Biochemist: Which surface does the binder cover? The target is a probable nicotinate-nucleotide adenylyltransferase from Pseudoalteromonas, and the design is a 70-residue minibinder.

Target: MIGIFGGTFDPIHLGHLNIAEHCTKQLSLEKLYFMPCATPPHKSSANVSADDRKNMINLAIKYNKKFDLDTRELNRTGASYTILSLRELNVKFPDQSILFLIGMDSLNTLDTWYHWQEITQLCHLVICQRPGQTFNPSVNTLNYLAQAKTSNIESLKSHKAGKAYFLKTPTLDVSSTNIRENITQFDSITNLLPKAVCQYIAQNNLYFSA

Starting binder: MSPEERKKNREFQAQADARFAELINVDGLSPADALNKSAFEVLMSGDPAASQFMVGYKARMKEEIRKAAQ

Structural biologist: It covers a target helix running from Val139 through Ala146, the flanking loops that carry Phe135 and Lys149, and Phe166 on a strand. The binder meets this patch with its second and third helices. Every residue numbered above 100 is the target's. All structures and binding effects here are computed predictions, with no experimental measurements behind them.

Biochemist: What does Gln52Arg do, in the binder's third helix?

Structural biologist: The modelled interaction gets much weaker. Gln52 hydrogen-bonds to the target's Asn143, whereas arginine gives up that bond and only grazes Ala146. A longer, positively charged side chain may fit this spot poorly. We keep the starting sequence as the working design.

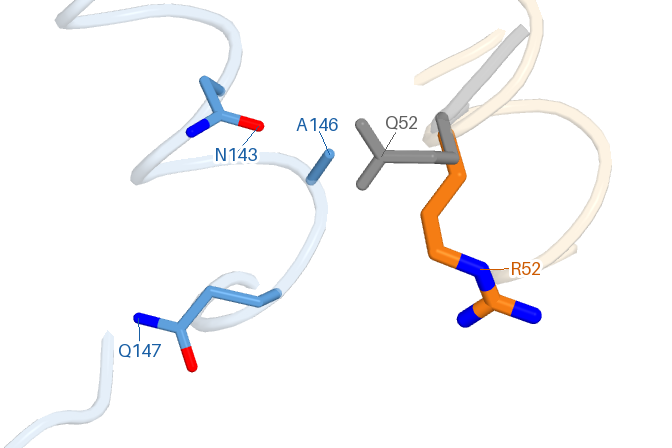
Gln52Arg near Asn143, Ala146 and Gln147, with the old side chain in gray, the new one in orange and target residues in blue. Here and below, any dashes link polar atoms that lie close in one sampled model; the text counts only contacts that most of the models share.

Biochemist: And Phe40Glu, in the second helix?

Structural biologist: That is a large predicted loss. The binder's Phe40 rests against the target's Phe135 and Phe166, and with glutamate the binder can't be placed reliably. Burying a carboxylate against two aromatic rings is probably too costly, so phenylalanine stays.

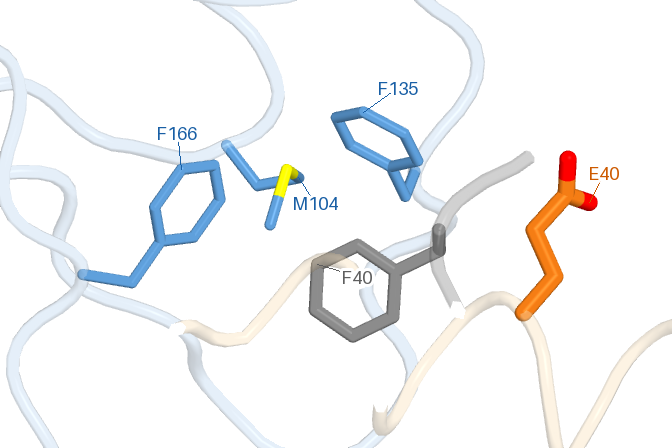
Phe40Glu with the target's Met104, Phe135 and Phe166.

Biochemist: How about its neighbour, with Ala39Val?

Structural biologist: The modelled interaction weakens sharply. Ala39 only brushes the target's Phe135 and Leu142, yet the valine variant has no dependable bound structure. There may be little spare room here, and branched valine also suits a helix less well. The change is dropped.

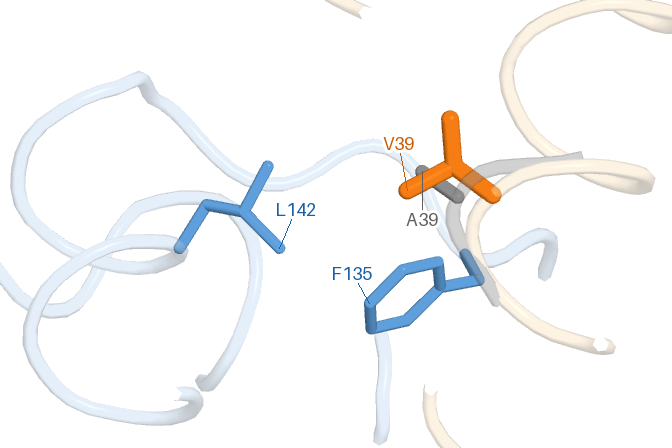
Ala39Val beside the target's Phe135 and Leu142.

Biochemist: What happens with Lys58Arg, in the third helix?

Structural biologist: It gives a predicted gain and enters the working design. Lys58 hydrogen-bonds to the backbone of the target's Pro137 and lies against Leu142. Arginine keeps both contacts, adds a hydrogen bond to Asn136 and leans on Pro137, although the binder's Ala59 loses touch with Val139. The broad guanidinium group, with its several hydrogen-bond donors, plausibly suits this loop.

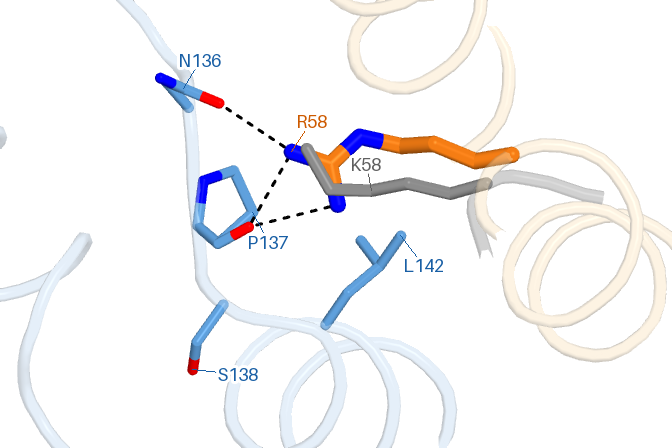
Lys58Arg with the target's Asn136, Pro137, Ser138 and Leu142.

Biochemist: What about Gln15Glu, in the first helix?

Structural biologist: Predicted binding is essentially unchanged. Neither side chain makes a lasting contact with the target, which may be why the added charge matters so little. The working design keeps glutamine.

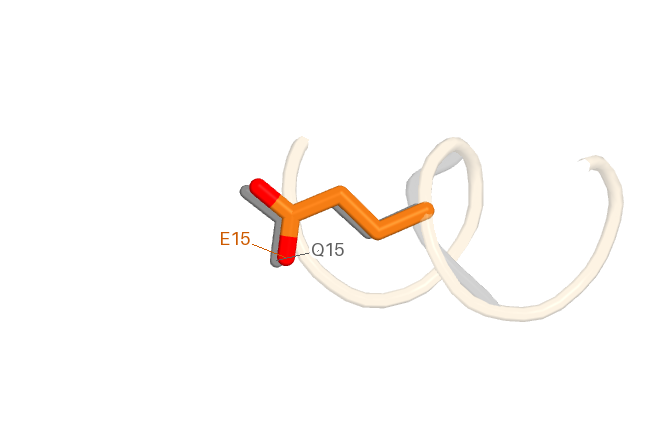
Gln15Glu, with no target residue close enough to be drawn.

Biochemist: How does Phe40Glu fare now that Arg58 is present?

Structural biologist: Once again it is a large predicted loss. In this working design Phe40 touches the target's Met104 as well as Phe135 and Phe166, and glutamate again leaves the binder's placement uncertain. Arg58 apparently can't make up for that nonpolar packing, so we keep the ring.

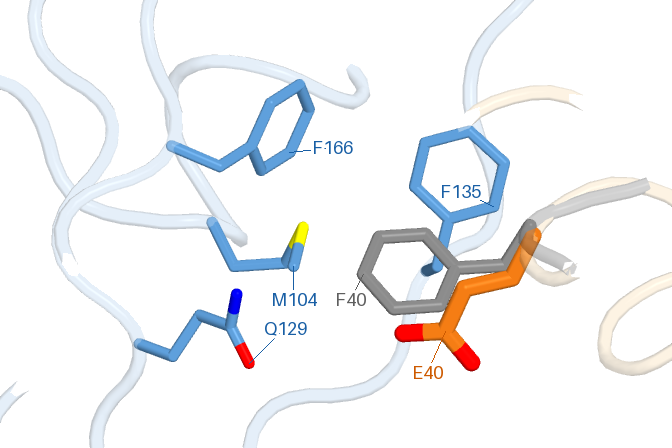
Phe40Glu laid onto the working design's pose, with the target's Met104, Gln129, Phe135 and Phe166.

Biochemist: And Asn36Asp, in the second helix?

Structural biologist: The modelled interaction becomes far weaker. The binder's Asn36 sits against the target's Asn136 and hydrogen-bonds to it, while aspartate yields no trustworthy complex. The two are almost the same shape, so the likely problem is trading the amide's hydrogen-bond donor for a negative charge. Asparagine stays.

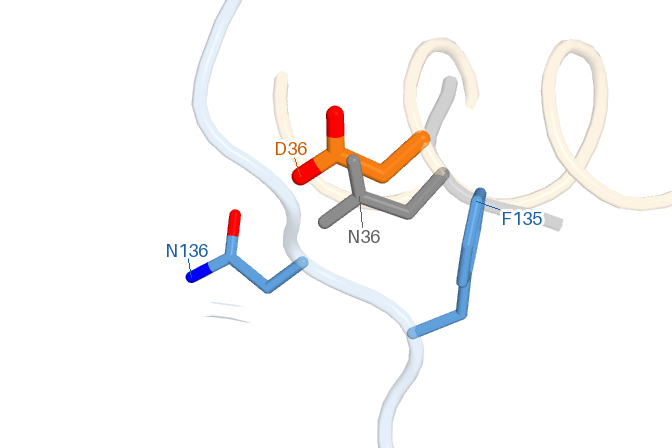
Asn36Asp beside the target's Phe135 and Asn136.

Biochemist: What does Ser51Glu do, in the third helix?

Structural biologist: It brings a large predicted loss and is set aside. Little Ser51 sits against Ala146 on the target helix, and with glutamate no convincing arrangement emerges. I infer that the helices come too close here for a long, charged side chain, though size and charge can't be separated.

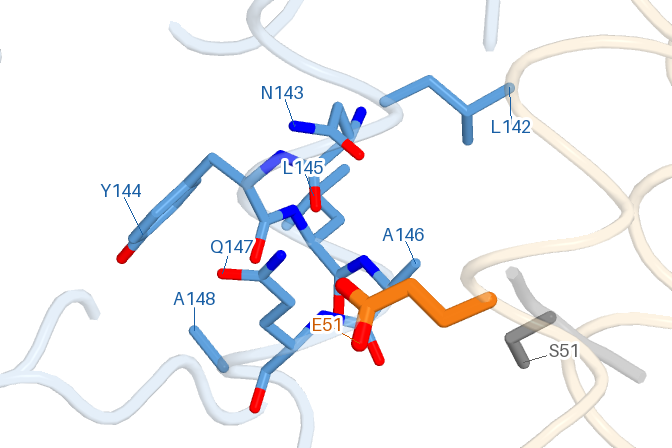
Ser51Glu laid onto the working design's pose, with the target stretch from Leu142 to Ala148.

Biochemist: What about Val55Ile, one turn along?

Structural biologist: The modelled interaction gets weaker. Isoleucine touches the target's Leu142 and Asn143 just as valine does, but the binder's Ser51 loses its contact with Ala146. The extra carbon may nudge the helices apart. The working design keeps valine.

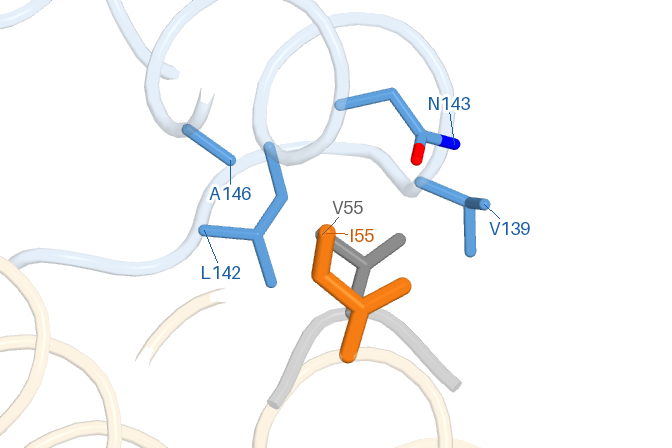
Val55Ile with the target's Val139, Leu142, Asn143 and Ala146.

Biochemist: And Val55Gly?

Structural biologist: Here the predicted loss is large, so valine stays again. Glycine has no side chain to lay against Leu142 and Asn143, it tends to loosen helices, and the variant has no reliable placement. Together with isoleucine, this suggests a space that needs filling and that valine fits well.

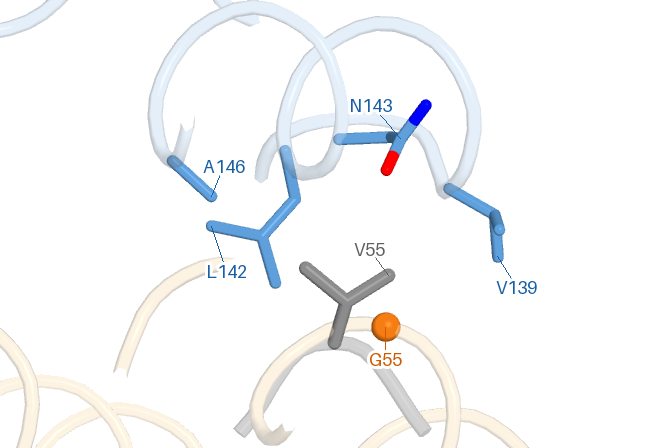
Val55Gly laid onto the working design's pose, with the target's Val139, Leu142, Asn143 and Ala146.

Biochemist: What comes of Phe20Leu, in the first helix?

Structural biologist: The modelled interaction gets stronger, and Leu20 joins Arg58 in the working design. Neither phenylalanine nor leucine keeps a contact with the target, so the interface doesn't explain this. An effect on how the binder's own helices pack is possible, but that is a guess.

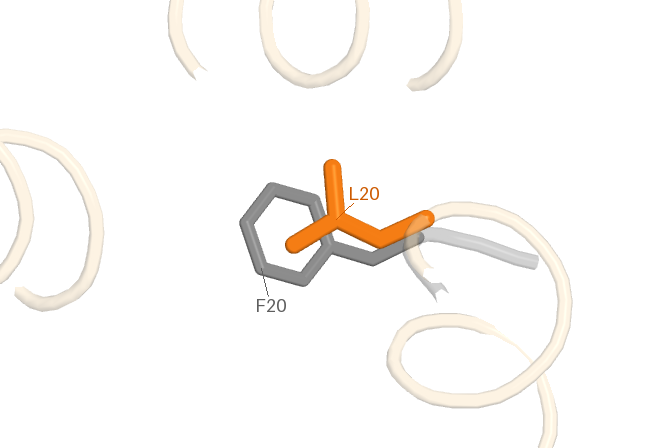
Phe20Leu, with no target residue near enough to be shown.

Biochemist: How does Arg58Thr compare?

Structural biologist: There is no clear predicted gain or loss. Threonine still touches the target's Leu142 but gives up arginine's contacts with Asn136 and Pro137, and the binder's Met44 loses a backbone hydrogen bond to Lys149. Meanwhile, the binder's Lys62 bonds to the Pro137 backbone and Ala59 regains Val139. These new contacts may compensate, so arginine doesn't look indispensable, although we keep it.

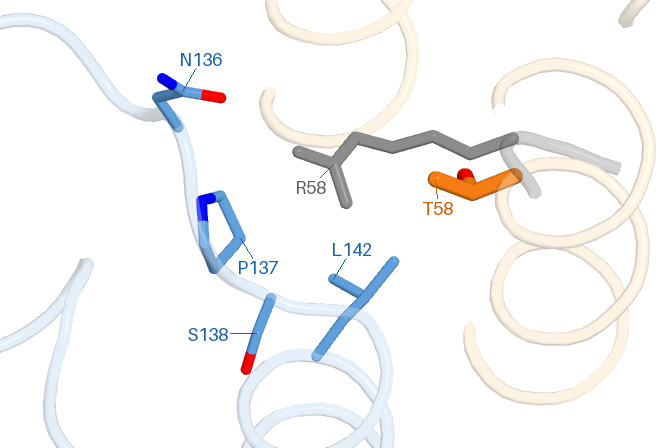
Arg58Thr with the target's Asn136, Pro137, Ser138 and Leu142.

Biochemist: And Leu43Asp, in the second helix?

Structural biologist: Modelled binding weakens greatly. Leu43 nestles among the target's Phe135, Leu145, Lys149 and Phe166, and its backbone hydrogen-bonds to Lys149. With aspartate, the position of the binder becomes uncertain. A short, charged side chain probably can't satisfy this mostly greasy hollow, even with a lysine nearby. Leucine remains.

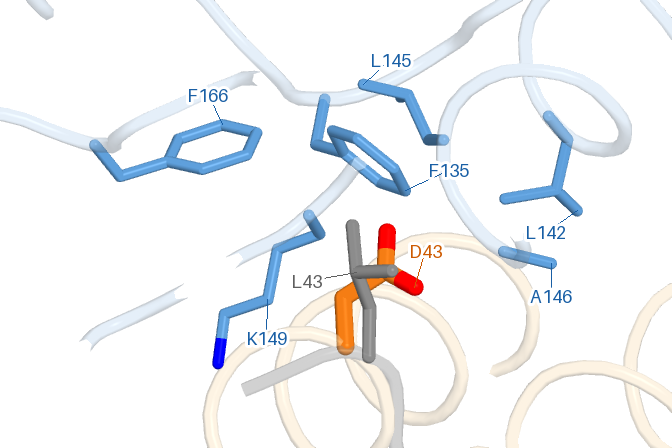
Leu43Asp laid onto the working design's pose, with the target's Phe135, Leu142, Leu145, Ala146, Lys149 and Phe166.

Biochemist: What does Pro48Lys do, in the third helix?

Structural biologist: That is a predicted gain, and it is carried forward. Proline has no persistent target contact, while lysine hydrogen-bonds to the backbone of Gln147 and Lys149. Carbonyl oxygens at the end of a helix are good partners for an ammonium group, which probably explains the benefit, although removing proline could also contribute.

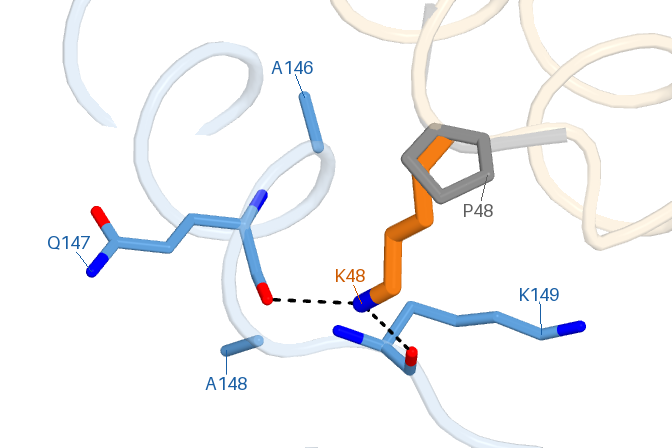
Pro48Lys with the target's Ala146, Gln147, Ala148 and Lys149.

Biochemist: What about Leu43Phe?

Structural biologist: The modelled interaction gets much weaker. Phenylalanine keeps the contacts with Phe135 and Leu145 and the backbone bond to Lys149, but it packs against Leu142 and Ala146 in place of Lys149 and Phe166. Given the aspartate result too, this hollow seems to need leucine's shape as well as its nonpolar character. We keep leucine.

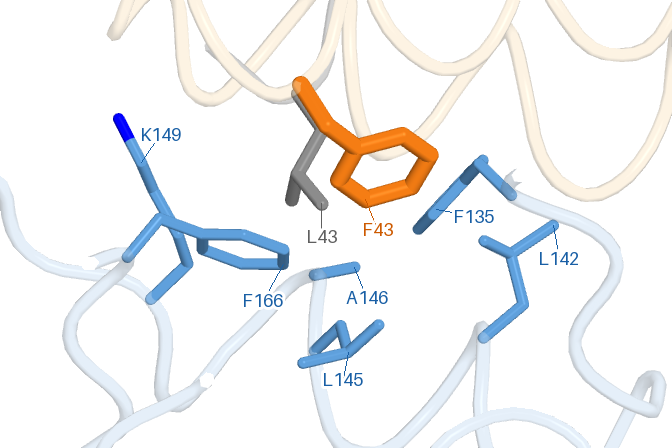
Leu43Phe with the target's Phe135, Leu142, Leu145, Ala146, Lys149 and Phe166.

Biochemist: How does Gln52Glu turn out?

Structural biologist: The modelled interaction stays about the same, and glutamine is retained. In the current working design, Gln52 only skims the target's Ala146. Glutamate makes a hydrogen bond to Gln147, but the binder's Lys48 loses its bond to the Lys149 backbone, so the two effects may cancel. Gln52 itself no longer bonds to Asn143, so losing that bond may not fully explain arginine's earlier result.

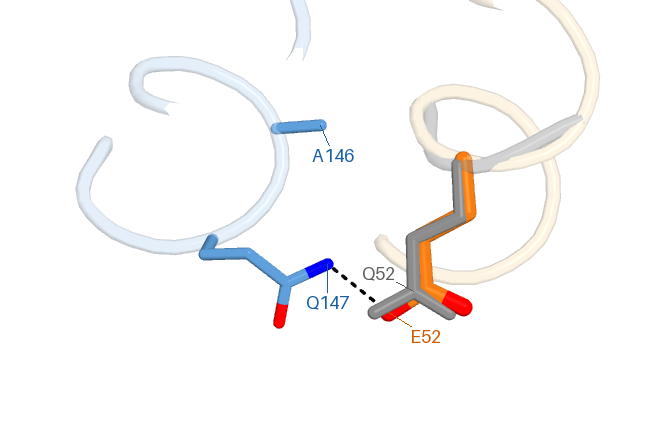
Gln52Glu beside the target's Ala146 and Gln147.

Biochemist: And Phe40Ile?

Structural biologist: A large predicted loss follows, and the change is dropped. Phe40 now lies against the target's Met104, Gln129, Phe135 and Phe166, whereas isoleucine produces no credible bound structure. Being nonpolar seems insufficient here, perhaps because a shorter, branched side chain can't cover what a flat ring does.

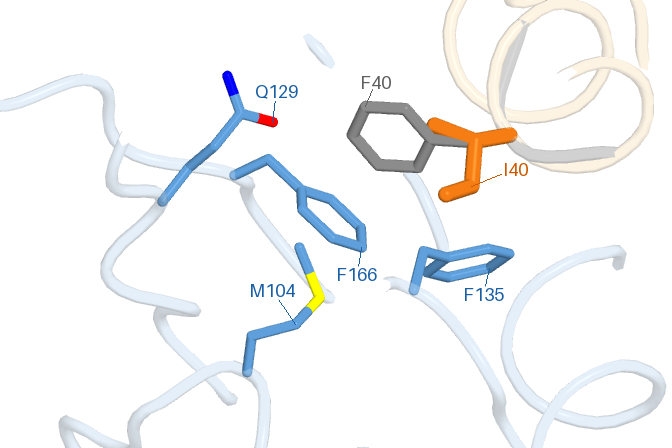
Phe40Ile laid onto the working design's pose, with the target's Met104, Gln129, Phe135 and Phe166.

Biochemist: What about Phe40Tyr?

Structural biologist: Predicted binding holds roughly level. Tyrosine keeps the contacts with the target's Phe135 and Phe166 and lets go of Met104 and Gln129. Set beside glutamate and isoleucine, this suggests that what matters is an aromatic ring against those two phenylalanines. The hydroxyl offers no evident advantage, so Phe40 stays.

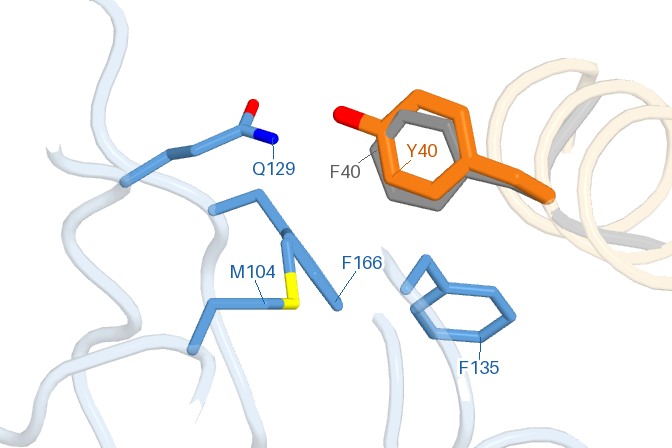
Phe40Tyr with the target's Met104, Gln129, Phe135 and Phe166.

Biochemist: Which design comes out best overall?

Structural biologist: The one carrying Phe20Leu, Pro48Lys and Lys58Arg. Its modelled interaction is far stronger than that of the starting binder, and its interface is predicted with confidence.

Final binder: MSPEERKKNREFQAQADARLAELINVDGLSPADALNKSAFEVLMSGDKAASQFMVGYRARMKEEIRKAAQ

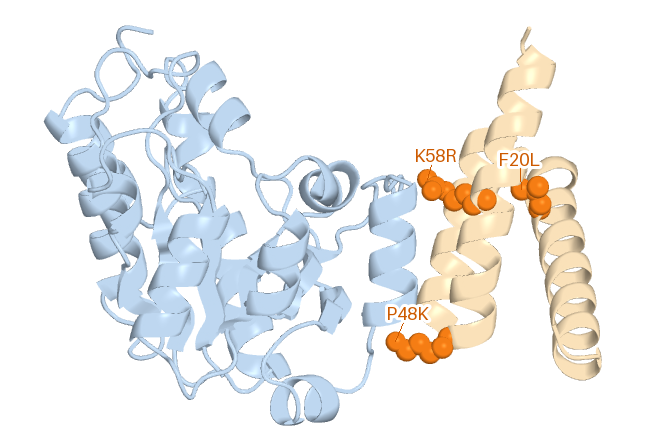
The whole final complex, with the target in pale blue, the binder in pale orange and the side chains that differ from the start as orange spheres.

Biochemist: So what does this target want from a binder?

Structural biologist: The predictions favor a closely fitted nonpolar centre. That means an aromatic ring at binder position 40, phenylalanine or tyrosine, against the target's Phe135 and Phe166, and leucine at 43 in the hollow beside Leu145. Met44 adds contacts with Lys149 and Phe166, though it was not varied. Along the target helix, the preferred residues are compact, with alanine at 39, serine at 51 and valine at 55.

Around that centre, the predictions favor hydrogen-bond donors, namely Asn36 for the target's Asn136, and Lys48 for the backbone of Gln147 and Lys149. Arginine at 58 reaches Asn136 and Pro137 and is preferred to lysine, although threonine does about as well in its place. Leucine is favored at 20 for reasons the contacts don't reveal.

The changes to avoid, on these predictions, are acidic side chains at 36, 40, 43 and 51, arginine at 52, isoleucine at 40 and glycine at 55. Extra bulk at 39, 43 or 55 is also disfavored, even when it is nonpolar.